# Mutating an antibody Fv against a VOC domain-containing protein

The target is a VOC domain-containing protein: MLKLKRIDNMDIVTRDVGRLVDFYHGILGLDFFLPYAPGQSWAAIDLGNLTLYVLKTELGQPAPRRAATGAQNPPGLDSIAFEVEDLDEAMAALEGKVEWVAAQIGTWRHASGTHYRFRAFYDPDGNKLFVTEPHKVPVA

Starting Fv (heavy chain H: and light chain L:, each numbered sequentially): VH: QVQLQESGPELVKPGASVKISCKASGYTSIRNAMSWVKQSNGKSLEWIGIILESYGLANYNQKFKGKATLTVDQASSTAYMQLNSLTSEDSAVYYCVRYTGVPRAPDYWGQGTTLTVSS VL: DIVLTQSPSSIYASLGERVTLTCKASQDIGNRVNWFQQKPGKSPKTLIYRSSNLADGVPSRFSGGGSGQDYSLTISSLEFEDIGIYYCLQYNKNPMTFGGGTRLEIK

Predicted structure:
């Protein structure tokens, strides 16, 4: 029987490792899992619960950035969401430092009463990222 | 069980190049990285660089850029280090060191390859 | 480059004695430090990874700790097989750097 435990890592392939490192480490404040210096062909960034590998390629042109609405994007993985303690504090910390996908925050709500707020922004390669507050659930 | 087998001792002339191999056997993971370390005079240790085994992408200590070239043959689980323009200062024992990735630091050292550069 | 300073450079201790080795970094290295042992004529063996985690197969008498710039390795009860040179290694920044080693000998 297959038993998946957790996501171990994710890989992003890029033409500019330094630019993505400046974003994930320099702007988002994420630490390195393995040592990094400018000019390296790869980086390993600690996302807390998994490792993000940023890997250099010489091939291809950058993909178009992901549109705000997932239905307008081609098939494939669409986004990564980071949970934060407080969405308003996270947005204040990122203001002026990232390109927001939309001006408005979003809210997800389920019929059970579960809900949370979120906001999307881009990394330098046009990958879609979210900051999301913890899920709020009804008190039993 | 993971084992690292390095190639045997090398005696080479100044100006030559040498290619040292490190074959991994036993447990392997696509997240492994292979590091290389120089030990001079039985004590002084210097890190040379590290290569991601699944991608063949290397990061170097700036001191060893141009001196060392790291490669990997993924099919045979073998990492290589080529040392160029050899001088007597390159005489040392060279270790491969395998990082098994998350969440552990390197678990395994090779047995060492002794390089002697003499005229 | 991050400089790691190990002290003492040599320890002469009796069997069963508690021994502590230190490793001081020139800047904060965020617990990204390993300890390894090199016995005479042998290749190195990692004992402690990420500051305080015991590597598989290493006796429980070994432990590591510290934070920021100051790290230590402790042997709770020294045994004959513990003779050798102990090194710390930082992997917080490229280049990875090593301490100069602490030689451990039995009286």
């Amino acid at each position: 029987m297959l038993k998946l435990k957790r996501i171990d890592n994710m890989d992003i392939v890029t033409r500019d490792v330094g630019r993505l490192v400046d974003f994930y480490h320099g702007i988002l404040g994420l630490d390195f899992f393995l040592p990094y210096a400018p000019g390296q062909s790869w980086a390993a960034i600690d996302l807390g619960n998994l490792t993000l590998y940023v890997l250099k390629t010489e091939l291809g042109q950058p993909a178009p950035r992901r549109a705000a609405t997932g239905a307008q994007n081609p098939p494939g993985l669409d986004s990564i969401a980071f949970e934060v303690e407080d969405l308003d504090e996270a947005m204040a910390a990122l203001e002026g430092k990232v390109e927001w996908v939309a001006a408005q925050i979003g809210t997800w709500r389920h019929a059970s009463g579960t809900h949370y707020r979120f906001r999307a922004f881009y990394d330098p390669d046009g990958n879609k990222l979210f900051v999301t507050e913890p899920h709020k659930v009804p008190v039993a | 069980q993971v084992q690292l087998q390095e190639s045997g001792p090398e005696l080479v002339k100044p100006g030559a190049s040498v290619k040292i191999s490190c074959k991994a056997s036993g447990y392997t993971s696509i997240r492994n990285a292979m590091s290389w370390v120089k030990q001079s005079n039985g004590k002084s240790l210097e890190w040379i660089g590290i290569i991601l085994e699944s991608y063949g992408l290397a990061n170097y200590n700036q001191k060893f850029k141009g001196k060392a070239t790291l490669t990997v043959d993924q099919a045979s689980s073998t990492a290589y280090m080529q040392l160029n323009s050899l001088t007597s200062e390159d005489s040392a024992v060279y270790y491969c060191v395998r990082y098994t990735g998350v969440p552990r630091a390197p678990d395994y050292w090779g047995q060492g390859t002794t390089l002697t550069v003499s005229s | 480059d991050i400089v790691l300073t190990q002290s003492p450079s040599s320890i002469y201790a009796s069997l069963g004695e508690r021994v502590t080795l230190t490793c001081k970094a020139s800047q904060d290295i965020g617990n990204r430090v390993n300890w390894f042992q090199q016995k005479p004529g042998k290749s190195p063996k990692t004992l402690i990874y990420r500051s305080s985690n015991l590597a598989d197969g290493v006796p429980s008498r070994f432990s590591g700790g510290g934070s920021g710039q100051d790290y230590s390795l402790t042997i709770s009860s020294l045994e004959f097989e513990d003779i050798g040179i102990y090194y710390c290694l930082q992997y917080n920044k490229n280049p990875m750097t090593f301490g100069g080693g602490t030689r451990l000998e039995i009286k």

All structures and outcomes here are computed predictions that have not been tested by experiment.

## 1. H:A58T

Q: What happens when H:A58T puts threonine into CDR-H2?

A: The mutant underperforms the starting design by a wide margin in silico. H:Ala58 hydrogen-bonds through its backbone to target Ser41, whereas the threonine version cannot be placed reliably on the target. A β-branched side chain may disturb this stretch of backbone, but there is no dependable pose to confirm that.

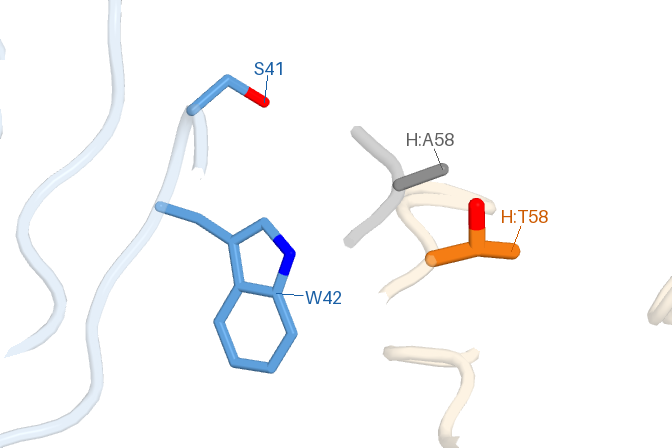
H:A58T beside target Ser41 and Trp42, with the old side chain in gray, the new one in orange and target residues in blue. These views use one predicted model apiece and draw its polar contacts as dashes; only those that persist from model to model count as bonds in the text.

## 2. H:R31H and H:A58T

Q: How does H:A58T fare together with H:R31H in CDR-H1?

A: The pair underperforms the start in silico. H:Arg31 originally forms a salt bridge with target Asp11, hydrogen-bonds to target Asn9 and rests against target Tyr53. Histidine, shorter and mostly neutral, is unlikely to keep that bridge. The pose is again uncertain, however, so its actual contacts are unknown.

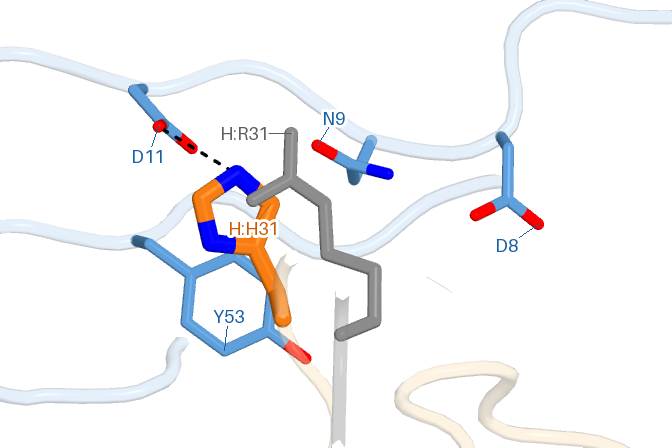
H:R31H with target Asp8, Asn9, Asp11 and Tyr53.

## 3. H:A105I

Q: What does the bulkier side chain of H:A105I do in CDR-H3?

A: This mutant outperforms the start in silico and becomes the running best. Neither alanine nor isoleucine here touches the target consistently, although H:Leu57 gains a contact with target Ser41. Isoleucine might help shape the loop, but the contacts do not really explain the gain.

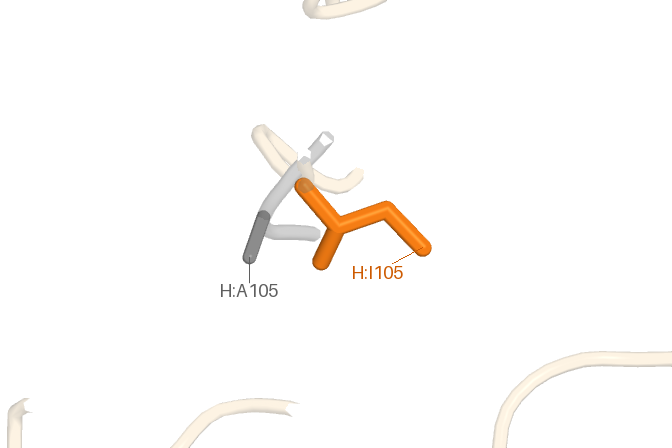
H:A105I, with no target residue near enough to be drawn.

## 4. H:L57H and L:N94Y

Q: What follows from combining H:L57H in CDR-H2 with L:N94Y in CDR-L3?

A: In silico, the combination severely underperforms the running best. H:Leu57 lies against target Ser41, Trp42 and Leu55, with a backbone hydrogen bond to that tryptophan; histidine only grazes target Ser41 and Trp42. L:Tyr94 keeps the asparagine's contacts with target Pro35, Tyr36 and Ala37, adding hydrogen bonds to the target's Gln40 and Pro35 backbone.

The binder also shifts. Despite some new contacts elsewhere, H:Tyr55 loses its hydrogen bond to target Asp11, and H:Ala58 and H:Asn59 lose hydrogen bonds to target Ser41. Removing the hydrophobic leucine is a plausible cause, but neither mutation is tested alone.

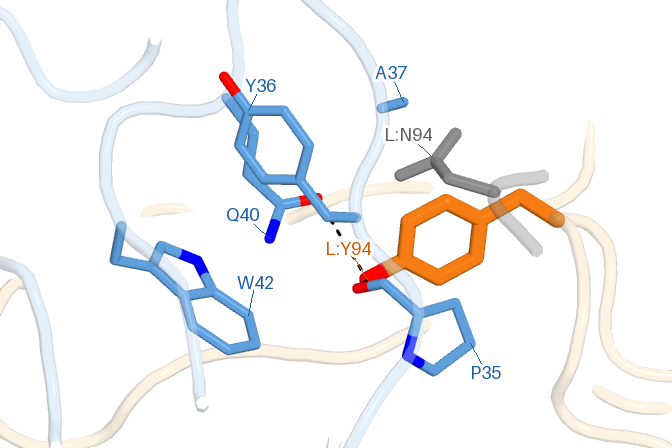
L:N94Y with target Pro35, Tyr36, Ala37, Gln40 and Trp42.

## 5. H:G101I

Q: Does it matter if H:G101I adds a side chain in CDR-H3?

A: The mutant is about level with the running best in silico. Glycine has no lasting target contact, while isoleucine reaches target Tyr53. The extra packing may be too minor to count, or may be offset by the loss of glycine's flexibility. Glycine stays.

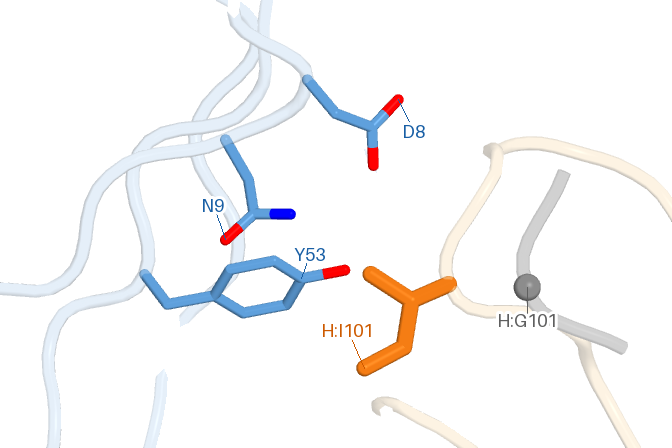
H:G101I near target Asp8, Asn9 and Tyr53.

## 6. L:N94S

Q: How does L:N94S, a change to a smaller polar residue, compare?

A: It roughly matches the running best in silico and is not kept. Serine still touches target Pro35 and Tyr36, gives up target Ala37 and hydrogen-bonds to target Gln40. The loss and the gain appear to cancel.

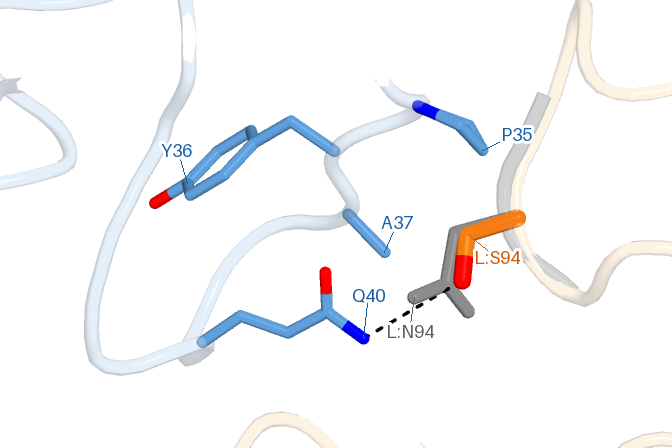
L:N94S alongside target Pro35, Tyr36, Ala37 and Gln40.

## 7. H:I50P

Q: What is the effect of H:I50P in CDR-H2?

A: The proline mutant underperforms the running best in silico. It retains isoleucine's contact with target Trp42 and adds target Leu34, while new contacts appear elsewhere with target Arg6, Phe33 and Tyr53. However, H:Leu57 leaves target Ser41 and Leu55, and H:Ala58 loses its backbone hydrogen bond to target Ser41. Proline's constrained backbone may distort CDR-H2 at a cost that the scattered gains cannot repay.

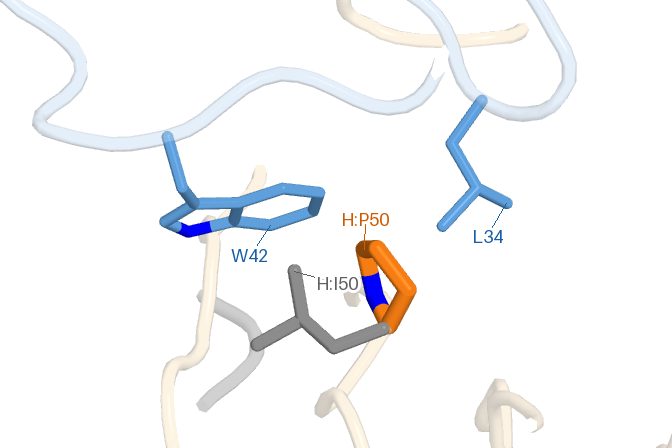
H:I50P next to target Leu34 and Trp42.

## 8. L:N94V

Q: What if L:N94V makes this CDR-L3 position nonpolar?

A: Valine outperforms the running best in silico and is carried forward with H:A105I. It preserves the asparagine's contacts with target Pro35, Tyr36 and Ala37 and also nestles against target Gln40. This patch is largely nonpolar, so a compact hydrophobic side chain probably suits it better than asparagine or serine does.

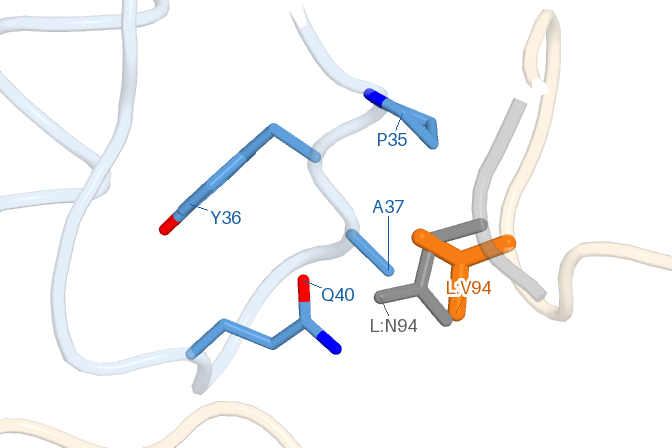
L:N94V alongside target Pro35, Tyr36, Ala37 and Gln40.

## 9. H:L57F

Q: How does CDR-H2 respond to the aromatic ring of H:L57F?

A: The mutant greatly underperforms the running best in silico. Leucine fits against target Ser41, Trp42 and Leu55, but phenylalanine yields no trustworthy arrangement of the complex. Taken with the earlier histidine mutant, this suggests that the site needs leucine's size and shape as well as its hydrophobicity.

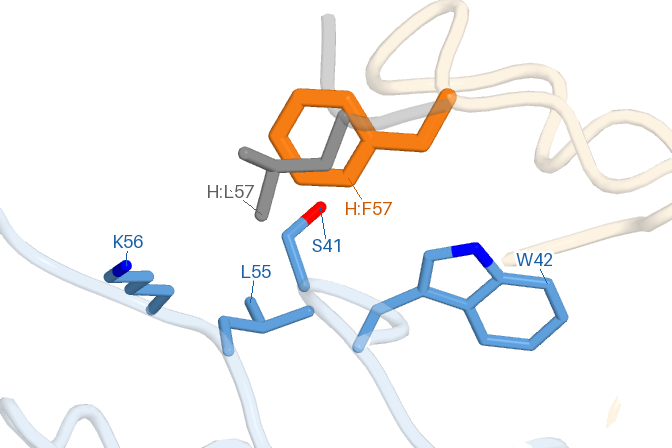
H:L57F with target Ser41, Trp42, Leu55 and Lys56.

## 10. H:A58T

Q: What does H:A58T do now that H:A105I and L:N94V are present?

A: In silico it underperforms the running best, once more by a large margin. The alanine version has its backbone hydrogen bond to target Ser41, and the threonine version has no reliable pose. The same result in both backgrounds points to a local problem.

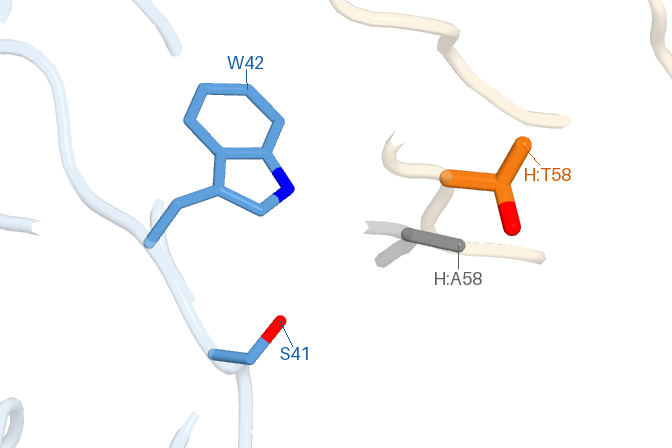
H:A58T beside target Ser41 and Trp42.

## 11. H:R31K

Q: What comes of exchanging one positive residue for another with H:R31K?

A: Little changes in silico relative to the running best, so arginine stays. Lysine preserves the salt bridge to target Asp11 and the contact with target Tyr53, and it hydrogen-bonds to target Asn9, which arginine leans on. The positive charge seems to matter more than which residue supplies it.

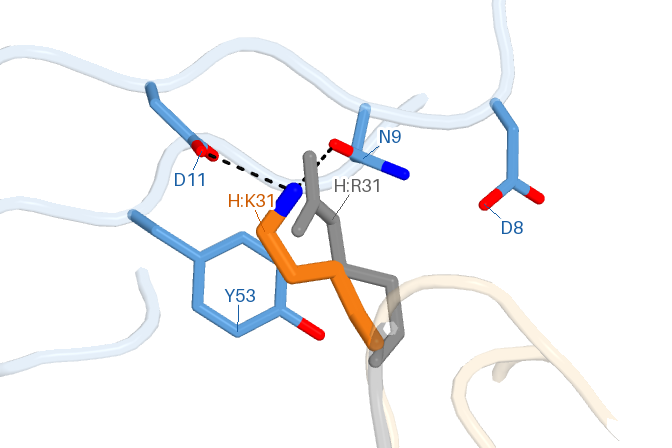
H:R31K with target Asp8, Asn9, Asp11 and Tyr53.

## 12. H:G101I

Q: How does H:G101I behave with L:N94V in place?

A: It is again about even with the running best in silico and is set aside. Where glycine makes no stable contact, isoleucine now meets target Phe33 instead of target Tyr53. The change of partner suggests that it has no well-defined pocket.

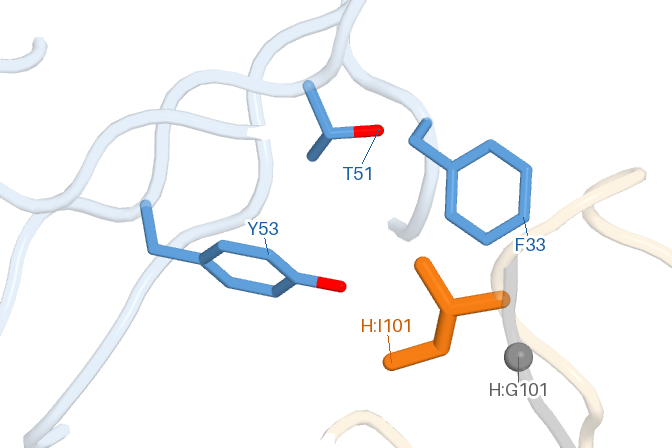
H:G101I near target Phe33, Thr51 and Tyr53.

## 13. H:Y55L and L:V94A

Q: What results when H:Y55L in CDR-H2 is paired with L:V94A?

A: This mutant heavily underperforms the running best in silico. H:Leu55 still touches target Leu55 but lacks the tyrosine's hydrogen bond and packing with target Asp11. L:Ala94 keeps the valine's contacts except target Gln40.

Elsewhere, H:Leu57 parts from target Leu55, and H:Tyr60 loses a backbone hydrogen bond to target Gln40. Gains such as a salt bridge from L:Arg32 to target Asp46 apparently do not compensate. Either mutation, or both, could be responsible.

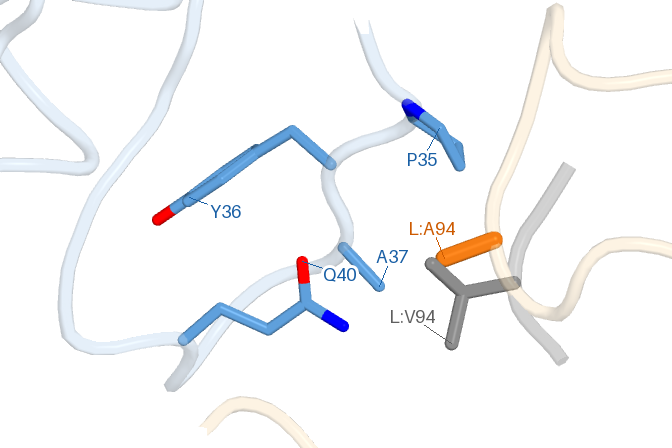
L:V94A alongside target Pro35, Tyr36, Ala37 and Gln40.

## 14. H:A33L and H:V102R

Q: What happens with H:A33L in CDR-H1 and H:V102R in CDR-H3?

A: Together they outperform the running best in silico, and both are kept. H:Ala33 has no persistent target contact, whereas leucine reaches target Trp42. H:Val102 only brushes target Asp8, but arginine forms a salt bridge with it and hydrogen-bonds to the backbone of target Asn49. It also lies against target Arg6, despite their like charges.

H:Arg104 gains its own salt bridge to target Asp8. Both hydrophobic packing and charge pairing may help, and their contributions cannot be separated.

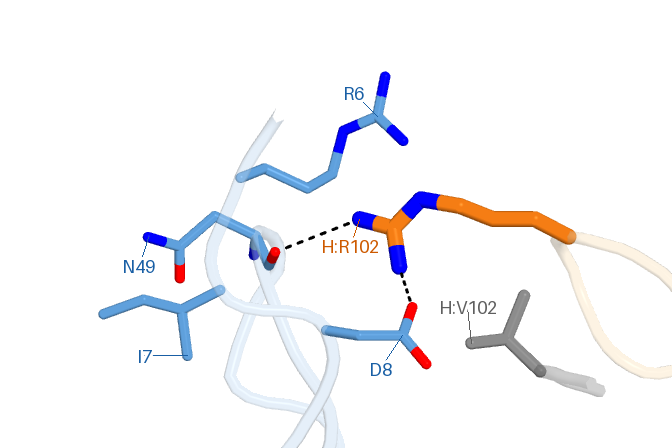
H:V102R with target Arg6, Ile7, Asp8 and Asn49, the old binder being superimposed on the new pose.

## What this target wants from a binder

The overall best design carries H:A33L, H:V102R, H:A105I and L:N94V: VH: QVQLQESGPELVKPGASVKISCKASGYTSIRNLMSWVKQSNGKSLEWIGIILESYGLANYNQKFKGKATLTVDQASSTAYMQLNSLTSEDSAVYYCVRYTGRPRIPDYWGQGTTLTVSS VL: DIVLTQSPSSIYASLGERVTLTCKASQDIGNRVNWFQQKPGKSPKTLIYRSSNLADGVPSRFSGGGSGQDYSLTISSLEFEDIGIYYCLQYNKVPMTFGGGTRLEIK

It far outperforms the start in silico, and its interface is predicted with moderate confidence.

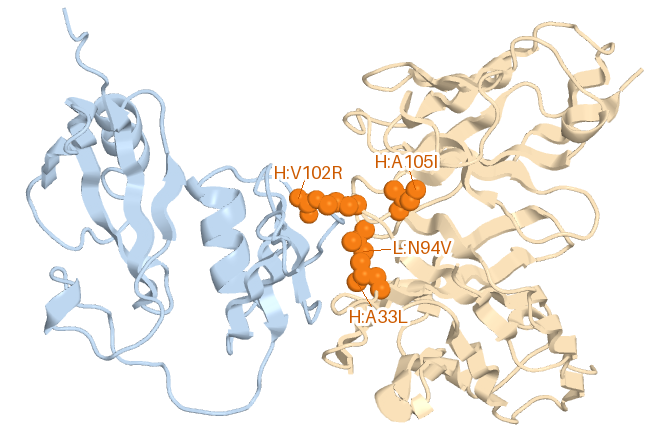
The whole final complex, with the target in pale blue, the binder in pale orange and side chains that differ from the start as orange spheres.

The predictions favor aliphatic side chains around target Trp42, supplied by H:Leu33, H:Ile50, H:Leu52 and H:Leu57. Beside them, the stretch from H:Leu57 to H:Tyr60 hydrogen-bonds to target Gln40, Ser41 and Trp42, largely through backbone atoms.

Near the target's acidic residues, they favor positive or hydrogen-bonding partners. Target Asp11 pairs with H:Tyr55 and with arginine or lysine at H:31, target Asp8 with H:Arg102 and H:Arg104, and target Asp31 with L:Arg32. Valine is the best residue tried at L:94, where it joins L:Tyr91 and L:Met96 around target Pro35. Isoleucine is preferred to alanine at H:105 for unclear reasons, while isoleucine at H:101 offers no clear gain.

The predictions argue against threonine at H:58, phenylalanine at H:57 and proline at H:50, and against the pairs H:L57H with L:N94Y and H:Y55L with L:V94A. Every mutant that alters CDR-H2 underperforms in silico, so the favored approach is to preserve that segment and add contacts from the surrounding loops.